The binder covers a mixed surface of helices, strands and loops on the phosphate/phosphite/phosphonate ABC transporter substrate-binding protein from Tateyamaria. Aromatic and aliphatic side chains lie there among charged residues and accessible backbone groups. The binder is a nanobody (VHH) of 125 residues. Every structure and binding outcome here is computed, and nothing has been measured.

Target sequence: MIAFLGMYDMPHAASAYDRLWAAIRDDLGAGPKNIDRSIDPWTAWQSLDLVLAQTCGLPYRARLFDQVNLVGTPDYGLRDCPKGYYYSYLVRRRGETRNLRDLVHGGTIAFNEPLSQSGWAAPVAYLADLGLGPVETMQTGAHLASARAVLAGHADYAAIDAITYLMWDYAEPQVFADLEAFTRTEPTPGLPFITSRTADPKPIAAAVTRAIDGLSAEDRDILMLKGLAQIPQESYRALPIPPLP

Starting binder: QLQLQESGPGLVKPSETLSLTCTVSGGSISKNGYLWGWIRQPPGKGLEWIGHITQSGYTDYNPSLENRVTISVDTSKNQFSLKLSSVTAADTAVYYCARGFAGGDYYEDPDYWYRGQGTLVTVSS

Predicted starting complex, target first:
């Protein structure tokens, strides 16, 4: 049996995620004792032994939608978006003076990976709505690596998952003091919880909802979790597949 | 199943360059979504992330080591390598090659990596 909650499982949040998983497992009466932190995400997402995982909306709509069952979408309470929705911050070095058009035309976007909603699909869609597109790209493998690439001058801007950005600000605000969020993308469905195709998602969704409701105030703040929203498959699948970088 | 095997000299003289290779089997370095990294554990100390490389050649290094570290990838051989220059006795450690991924966004924490068996490298005259 597999539990994979690695999408926002940062060091400062790790104990809070362990307590959340323990509450879910105890409510279900089934599941692994511990979250698996080193499993390949694709192995976890596609396993018939999956109890609960979080995945990204782009892997879900591109590949997983007919292989897994949706449990629900955690709500992180982001401002100015529907429950269970999120967006990316576009970030640059603090002190950057180029306007967006010049930054895009003369600069390099750092992105974590091609199958990232927040790191690639969202900024591509945002720029396309303005008649723009990334010119130079740099694949870094992670949001943290993208932020460091911008700070170091190897890249000029990046799109960072807003939840990840806010968790950085909560945990270590001085480390990224020279990074500036200068705009955000349009809200889209957040990173859904999924289970195995052969599992009933309804008892799992109920256990997750009760576990989130039962979080201590401290753990709720660390995890940023407000509840579990039900966002249908159709809302995820309505979003486009971005061009390859 | 994925296997990671470290190889290279077990003894390096001070001021020289430590050089290790990781051979990957049961998986492909050329796939998107993975980080190929090096982690070390000095005697009696905790694990330390050294740095990593993506299949496209993008590197990120531990700031405390970045001036001395080079990580490279050879996708045709399914291998990646570590060079650590100007070594001292403080660089004596067990060195692990490892695979990471974008999930969690905290690849500096060694607990988020799938590690090989490790190889002891001693820096000594």
């Amino acid at each position: 049996m597999i539990a994979f909650l690695g999408m926002y499982d940062m060091p400062h949040a790790a104990s809070a995620y362990d307590r959340l998983w323990a509450a879910i497992r105890d409510d279900l009466g089934a599941g692994p004792k511990n979250i698996d932190r080193s499993i390949d995400p694709w192995t976890a997402w596609q396993s018939l032994d999956l109890v609960l995982a979080q995945t990204c909306g782009l892997p879900y709509r591109a590949r997983l939608f007919d292989q897994v069952n949706l449990v629900g979408t955690p709500d992180y309470g982001l401002r100015d978006c529907p429950k269970g929705y999120y967006y990316s911050y576009l970030v640059r070095r603090r002190g950057e003076t180029r306007n967006l058009r010049d930054l895009v035309h003369g600069g390099t976007i750092a992105f974590n990976e091609p199958l990232s909603q927040s790191g690639w699909a969202a900024p591509v869609a945002y720029l396309a709505d303005l008649g723009l597109g990334p010119v130079e790209t740099m694949q870094t493998g992670a949001h943290l690596a993208s932020a460091r690439a911008v700070l170091a001058g190897h890249a000029d801007y990046a799109a960072i998952d807003a939840i990840t950005y806010l968790m950085w600000d909560y945990a270590e605000p001085q480390v990224f003091a020279d990074l500036e969020a200068f705009t955000r993308t349009e809200p889209t469905p957040g990173l859904p919880f999924i289970t195995s195709r052969t599992a009933d998602p309804k008892p799992i969704a109920a256990a997750v909802t009760r576990a989130i409701d039962g979080l201590s105030a401290e753990d709720r703040d660390i995890l940023m979790l407000k509840g579990l929203a039900q966002i249908p498959q159709e809302s995820y699948r309505a979003l486009p597949i971005p061009p390859l970088p | 199943q994925l296997q990671l095997q470290e190889s290279g000299p077990g003894l390096v003289k001070p001021s020289e360059t430590l050089s290790l290779t990781c051979t990957v089997s049961g998986g492909s370095i050329s796939k998107n979504g993975y980080l190929w990294g090096w982690i070390r554990q000095p005697p009696g100390k905790g694990l330390e992330w050294i740095g990593h490389i993506t299949q496209s050649g993008y590197t990120d290094y531990n700031p405390s080591l970045e001036n001395r570290v080079t990580i490279s990838v050879d996708t045709s051989k399914n291998q990646f390598s570590l060079k650590l220059s100007s070594v001292t006795a403080a660089d004596t450690a067990v060195y692990y090659c490892a695979r990471g991924f974008a999930g969690g966004d905290y690849y500096e924490d060694p607990d988020y990596w799938y590690r090989g068996q490790g190889t002891l490298v001693t820096v000594s005259s």

Numbering runs sequentially along each chain and follows no antibody scheme. At the start, the binder's CDR1 loop meets target D40, P114, Q139 and G141, while CDR2 lies along target M138, T140, R148 and A149. CDR3 reaches from target F4, D9 and P41 across to target H143 and L144. Each trial makes its swaps on the baseline, the best design so far, and is compared with it.

Trial 1. In the presence of A102->S and G104->F, both in CDR3, predicted binding appears greatly diminished. In the baseline, binder A102 rests against target E113 and G141, and binder G104 grazes target G6 and M7. The variant cannot be placed reliably on the target, so its contacts are unknown. Neither swap is kept.

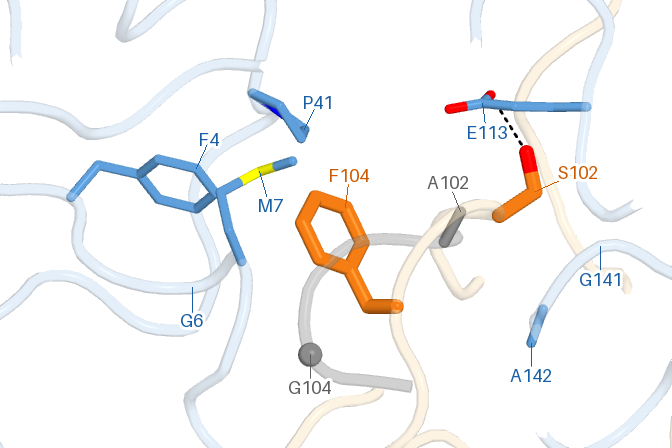
Swaps G104->F and A102->S near target F4, G6, M7, E113 and G141, with old side chains gray, new ones orange and target residues blue. Only one of the repeated predictions is pictured each time, with dashes for its possible hydrogen bonds; some don't hold up in repeat predictions, and the text doesn't count them.

Trial 2. The predicted effect of G104->F alone is reduced target engagement. Again no dependable pose emerges. A phenyl ring may be hard to fit where glycine sits beside target G6 and M7, or the loop may need glycine's flexibility. The loss is smaller than in trial 1, suggesting that A102->S adds a cost of its own there. The baseline stands.

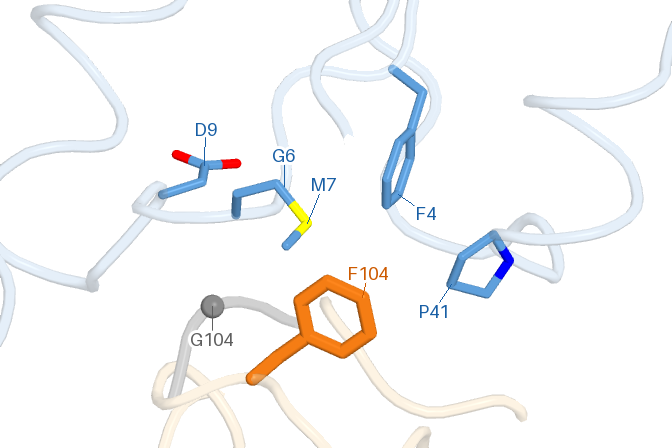
Swap G104->F with target F4, G6, M7, D9 and P41.

Trial 3. In the variant with T54->N in CDR2 and W113->Q in CDR3, modelled recognition of the target is poorer. Both original residues are peripheral: the threonine skims target Q139, T140 and G141, and the tryptophan skims target S38. With the new pose uncertain, these faint contacts do not explain the loss. Both swaps are dropped.

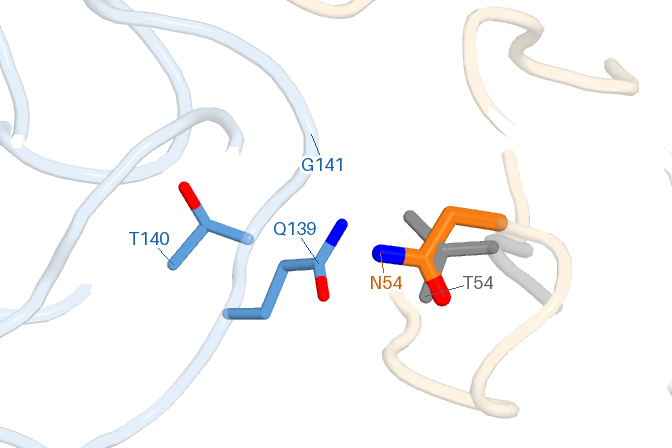
Swap T54->N beside target Q139, T140 and G141.

Trial 4. The CDR3 swap Y112->W is classed as affinity-reducing in the prediction. Tyrosine lies against target D9 and R37 and hydrogen-bonds to the D9 backbone. Tryptophan keeps the packing and extends it to target G6, but loses the hydrogen bond. The larger ring apparently does not repay that loss, and tyrosine stays.

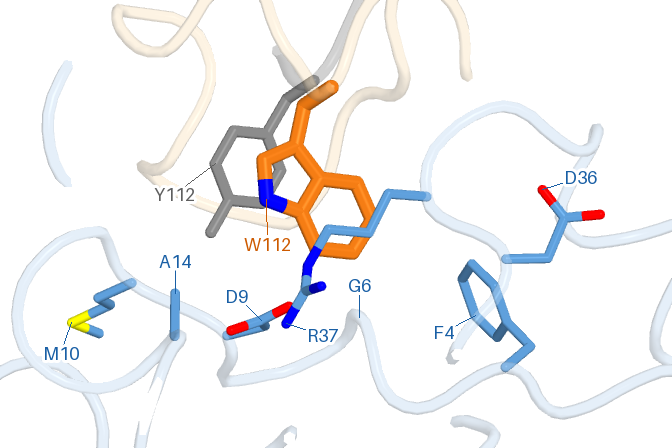
Swap Y112->W among target G6, D9, R37 and their neighbours.

Trial 5. With N32->S in CDR1, computed affinity is higher than the baseline's. Asparagine touches target P114 and hydrogen-bonds to target Q139, whereas serine keeps only the hydrogen bond. A smaller polar group may make that bond more easily, though the contacts show no clear reason for the gain. The swap enters the baseline.

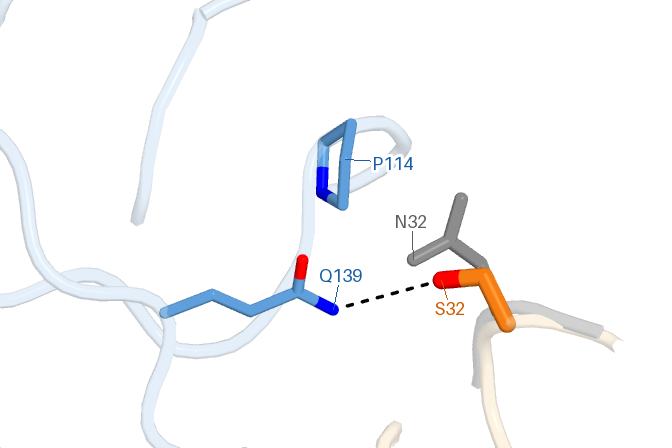
Swap N32->S with target P114 and Q139.

Trial 6. In the presence of T54->V in CDR2 and G103->A in CDR3, predicted binding appears greatly enhanced. Valine replaces threonine's hydroxyl with a methyl and settles against target T140, which was only brushed before. Binder position 103 goes from grazing target E113 to packing against target M7. Binder S56 also gains a hydrogen bond to the target Q139 backbone. Small nonpolar groups plausibly tighten a loose fit, but neither swap is tested alone. Both are carried forward.

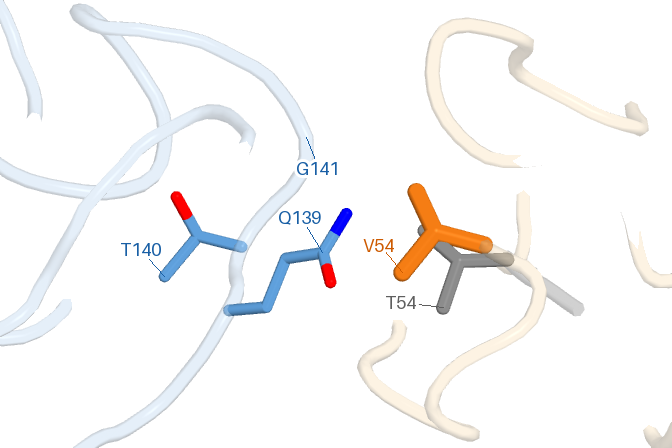
Swap T54->V beside target Q139, T140 and G141.

Trial 7. The joint effect of Y107->F and D109->R in CDR3 is improved engagement in the model. Binder Y107 lies on target A142 and L144 and hydrogen-bonds to target R148. Phenylalanine, lacking the hydroxyl, sits among the hydrophobic target residues M10, L144 and W168, with its backbone hydrogen-bonded to that of target G6. Binder D109 hardly reaches target P11. Arginine packs there and forms a salt bridge with target D9 and a hydrogen bond to its backbone, although it approaches the like-charged target R37.

The pose shifts too. Binder W49, Y58 and D60 gain packing against target R148, H154 and A145 respectively, while binder S32 and Y34 let go of target Q139 and D40. The gain belongs to the pair, and both swaps join the baseline.

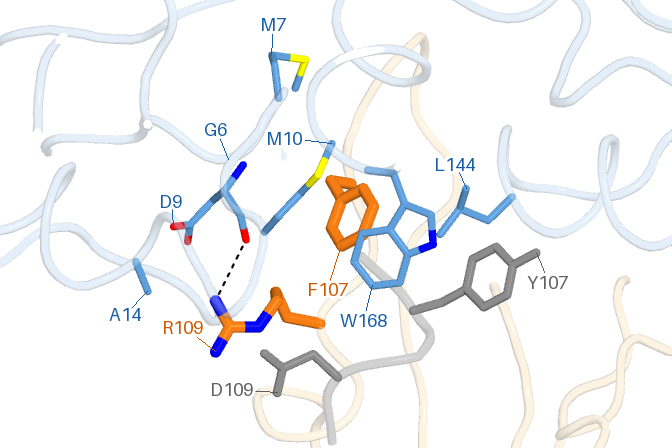
Swaps Y107->F and D109->R with target G6, D9, M10, L144 and W168, the old binder overlaid on the new pose.

Trial 8. In the variant with F107->Y and Y112->K, predicted recognition is poorer. The restored tyrosine keeps target G6, M10 and W168 but trades target L144 for P11. Lysine still lies along target R37, without the hydrogen bond that the binder Y112 backbone made to target S38. Binder P63 and R109 lose packing against target R148 and P11 respectively. A hydroxyl in a nonpolar patch or a positive charge beside arginine could each contribute. Neither swap is kept.

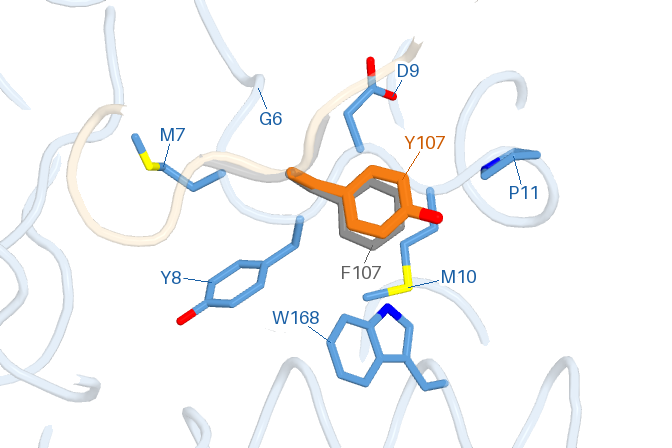
Swap F107->Y with target G6, M10, P11 and W168.

Trial 9. With V54->I, computed affinity is similar to the baseline's. In the current pose, valine only skims target Q139, T140 and G141, and the longer isoleucine presses on Q139 and T140. However, binder S56 loses its bond to the target Q139 backbone, and binder Y58 loses packing against target A149 and H154. The changes seem to cancel, and valine stays.

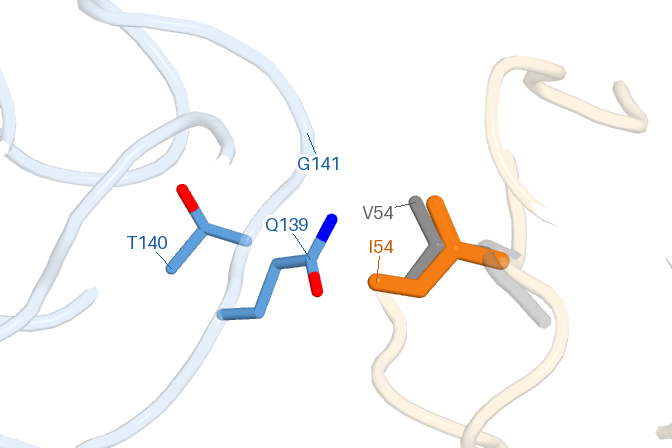
Swap V54->I beside target Q139, T140 and G141.

Trial 10. In the presence of Y58->F in CDR2 and R109->H in CDR3, modelled binding appears sharply diminished. Phenylalanine still covers target M138, T140 and A149 but loses tyrosine's packing and hydrogen bond with target H154. Histidine keeps target P11 but loses arginine's salt bridge and hydrogen bond with target D9. Each swap removes a polar anchor, and their costs cannot be separated here. The baseline is unchanged.

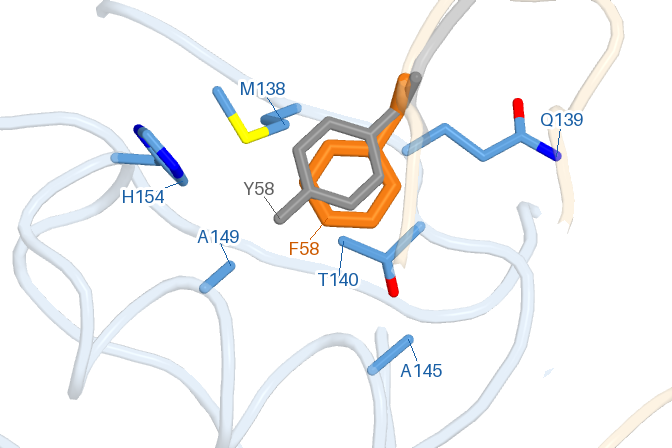
Swap Y58->F with target M138, T140, A149 and H154.

Trial 11. The predicted effect of G104->F with F107->Y is greatly reduced engagement. The backbone of binder G104 hydrogen-bonds to target N112 and E113; phenylalanine gives this up and lies against target F4 and G6. Binder residue 107 leaves target M10 and W168 for target A142, L144 and A145. The pose shifts, recovering the early CDR1 contacts and losing those of binder W49 and P63 with target R148. As in trial 2, bulk at position 104 looks unwelcome. Both swaps are discarded.

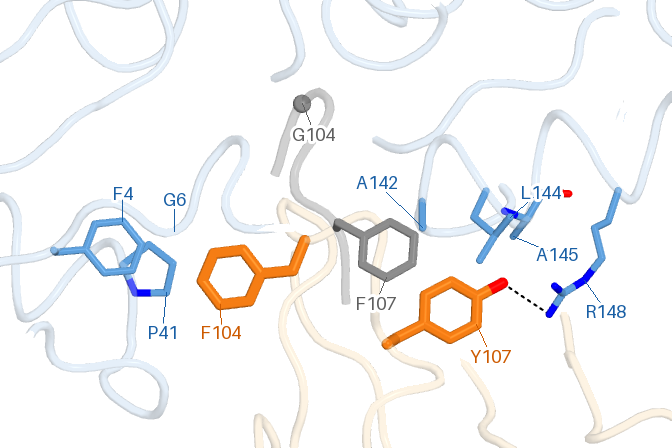
Swaps F107->Y and G104->F with target F4, G6, A142, L144 and A145, the old binder overlaid on the new pose.

Trial 12. In the CDR3 variant with A102->L and Y106->S, computed recognition is far poorer. Leucine keeps alanine's contact with target G141 and adds target E113. Serine hydrogen-bonds to the target G6 backbone, but gives up the broad packing of the tyrosine ring against target F4, G6, M7 and P41. Binder D105 also loses contact with target L191. The missing ring is a likely cause, though leucine may contribute, and neither swap is retained.

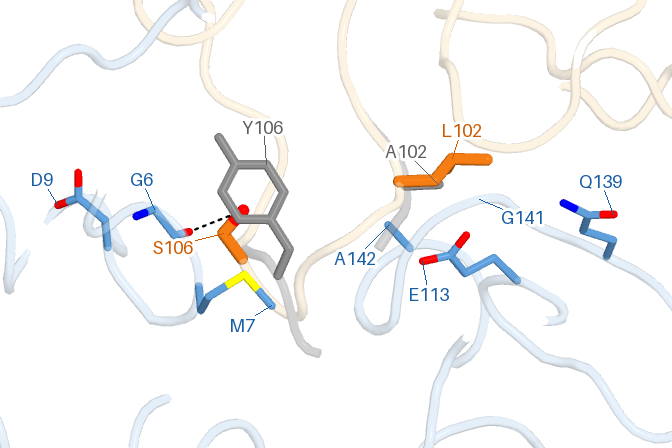
Swaps Y106->S and A102->L with target G6, M7, E113 and G141, the old binder overlaid on the new pose.

Trial 13. The pairing of L35->I in CDR1 and D105->E in CDR3 is classed as affinity-neutral in the prediction. Either residue at binder position 35 rests on target G141. Binder D105 hydrogen-bonds to target Y86, S116, S118 and H143, close to the like-charged target D161. Glutamate keeps the bonds to target Y86 and S118 and trades the others for extra packing, including against target C56. Elsewhere, binder H52 gains a hydrogen bond while binder S56 and Y112 lose theirs. This polar site seems to accept either acid, and the baseline stands.

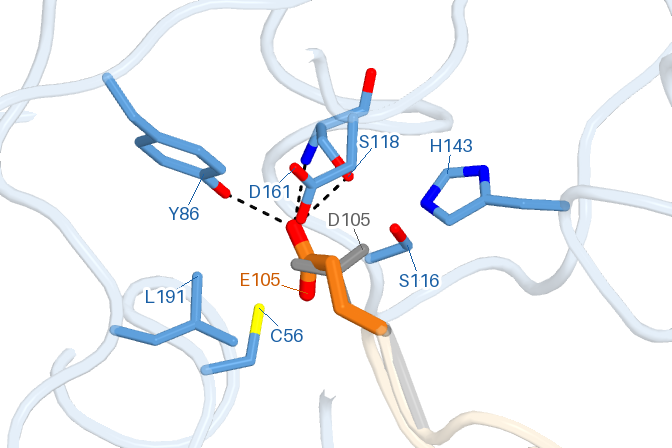
Swap D105->E among target C56, Y86, S116, S118, H143 and D161.

Trial 14. With A102->G, expected affinity is lower than the baseline's. Alanine sits against target G141, whereas glycine scarcely reaches target G141 and A142. The pose shifts, restoring the early CDR1 contacts at the expense of binder W49, Y58 and D60 packing against target R148, H154 and A145. The methyl may help seat the loop or restrain its backbone, and alanine stays.

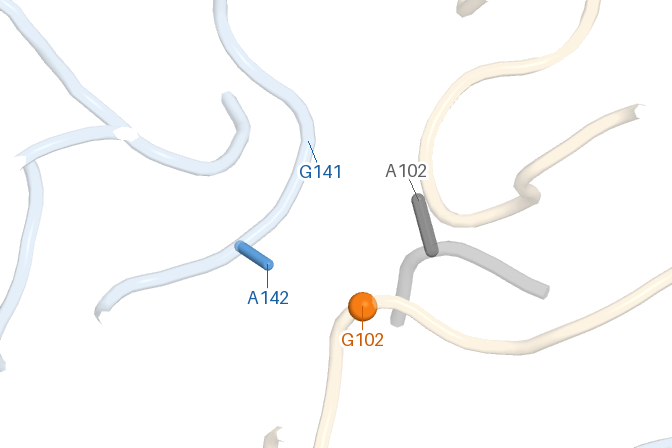
Swap A102->G beside target G141 and A142.

Trial 15. In the presence of R109->L, predicted binding appears greatly diminished. Leucine preserves packing against target P11 but cannot replace arginine's salt bridge and hydrogen bond with target D9. Binder Y34 regains target D40 and binder E108 pairs with target R148, while binder D105 loses its bond to target Y86. Together with trial 10, this single swap suggests that the polar link to target D9 matters beyond simple packing. Arginine remains.

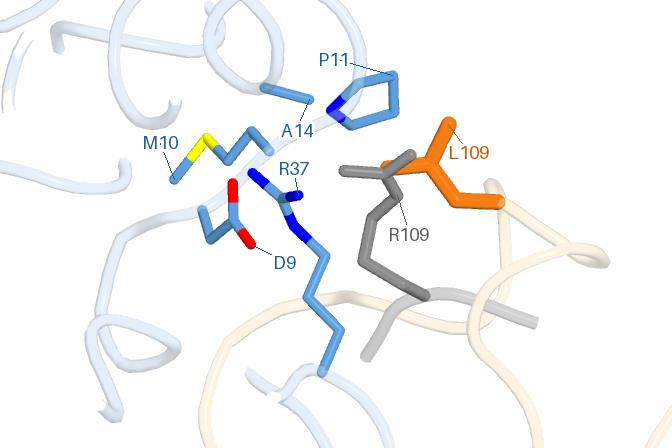
Swap R109->L with target D9, P11 and R37.

Trial 16. The modelled effect of F101->R with D105->S, both in CDR3, is much reduced engagement. Phenylalanine spans target I39, D40 and P41, while arginine reaches only P41. Serine touches target Y8 and makes none of aspartate's hydrogen bonds. Binder W49 and P63 also come away from target R148. Either the lost ring or the lost polar network could account for the drop, and both swaps are dropped.

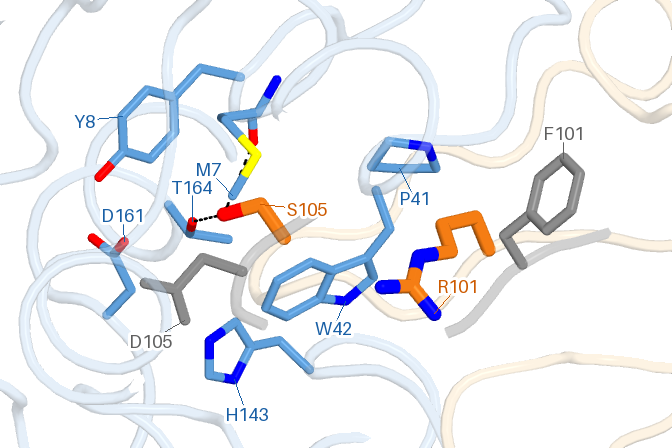
Swaps D105->S and F101->R with target Y8, P41, H143 and D161.

Trial 17. With Y34->R in CDR1, computed affinity is far lower than the baseline's. Tyrosine only grazes target D40, and arginine forms a salt bridge with it. The pose shifts, however: binder S32 and Q55 bond to target Q139, while binder W49 and P63 lose target R148 and binder Y58 loses packing against target H154. The new ion pair appears to come at the cost of a better overall fit. The swap is not kept.

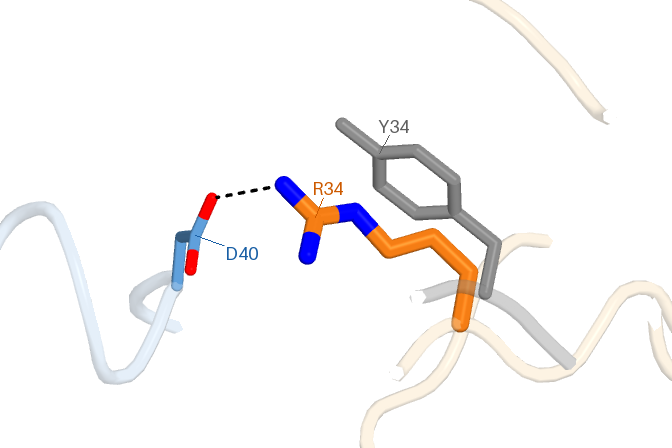
Swap Y34->R beside target D40.

The best design is the baseline set in trial 7, carrying N32->S, T54->V, G103->A, Y107->F and D109->R. It is predicted to bind far better than the start, and its interface is modelled with confidence.

Final binder: QLQLQESGPGLVKPSETLSLTCTVSGGSISKSGYLWGWIRQPPGKGLEWIGHIVQSGYTDYNPSLENRVTISVDTSKNQFSLKLSSVTAADTAVYYCARGFAAGDYFERPDYWYRGQGTLVTVSS

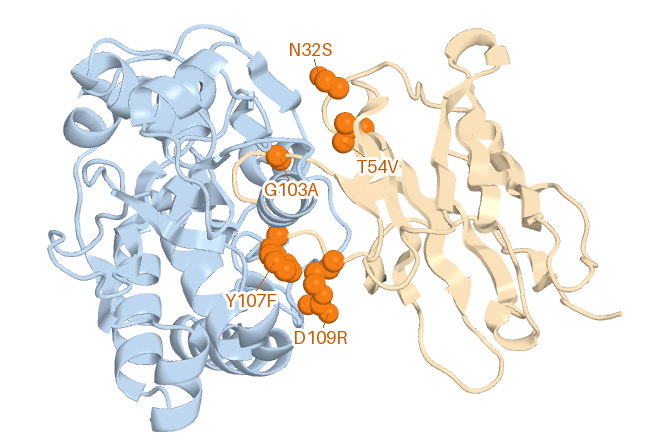
The whole final complex, with the target pale blue, the binder pale orange and side chains that differ from the start as orange spheres.

The predictions favor a binder that grips this target mainly through CDR3. Aromatic side chains cover the nonpolar patches: binder F101 on target I39 and P41, binder Y106 on target F4 and M7, and binder F107 on target M10, L144 and W168. Binder position 105 suits an acid that can hydrogen-bond to target Y86 and S118, position 109 an arginine for target D9, and position 112 a tyrosine beside target R37. The middle of the loop does best small, with alanine at 102 and 103 and glycine at 104. Several of these preferences rest on paired swaps.

Outside CDR3, the models favor serine at binder position 32, valine or isoleucine at 54, and tyrosine at 58 reaching target H154, with binder W49, D60 and P63 gathered around target R148. They disfavor a bulky ring at 104, removing the methyl at 102, and stripping the aromatic or polar anchors. They also warn against adding a local attraction, such as a salt bridge to target D40, when it moves the binder off its wider contacts.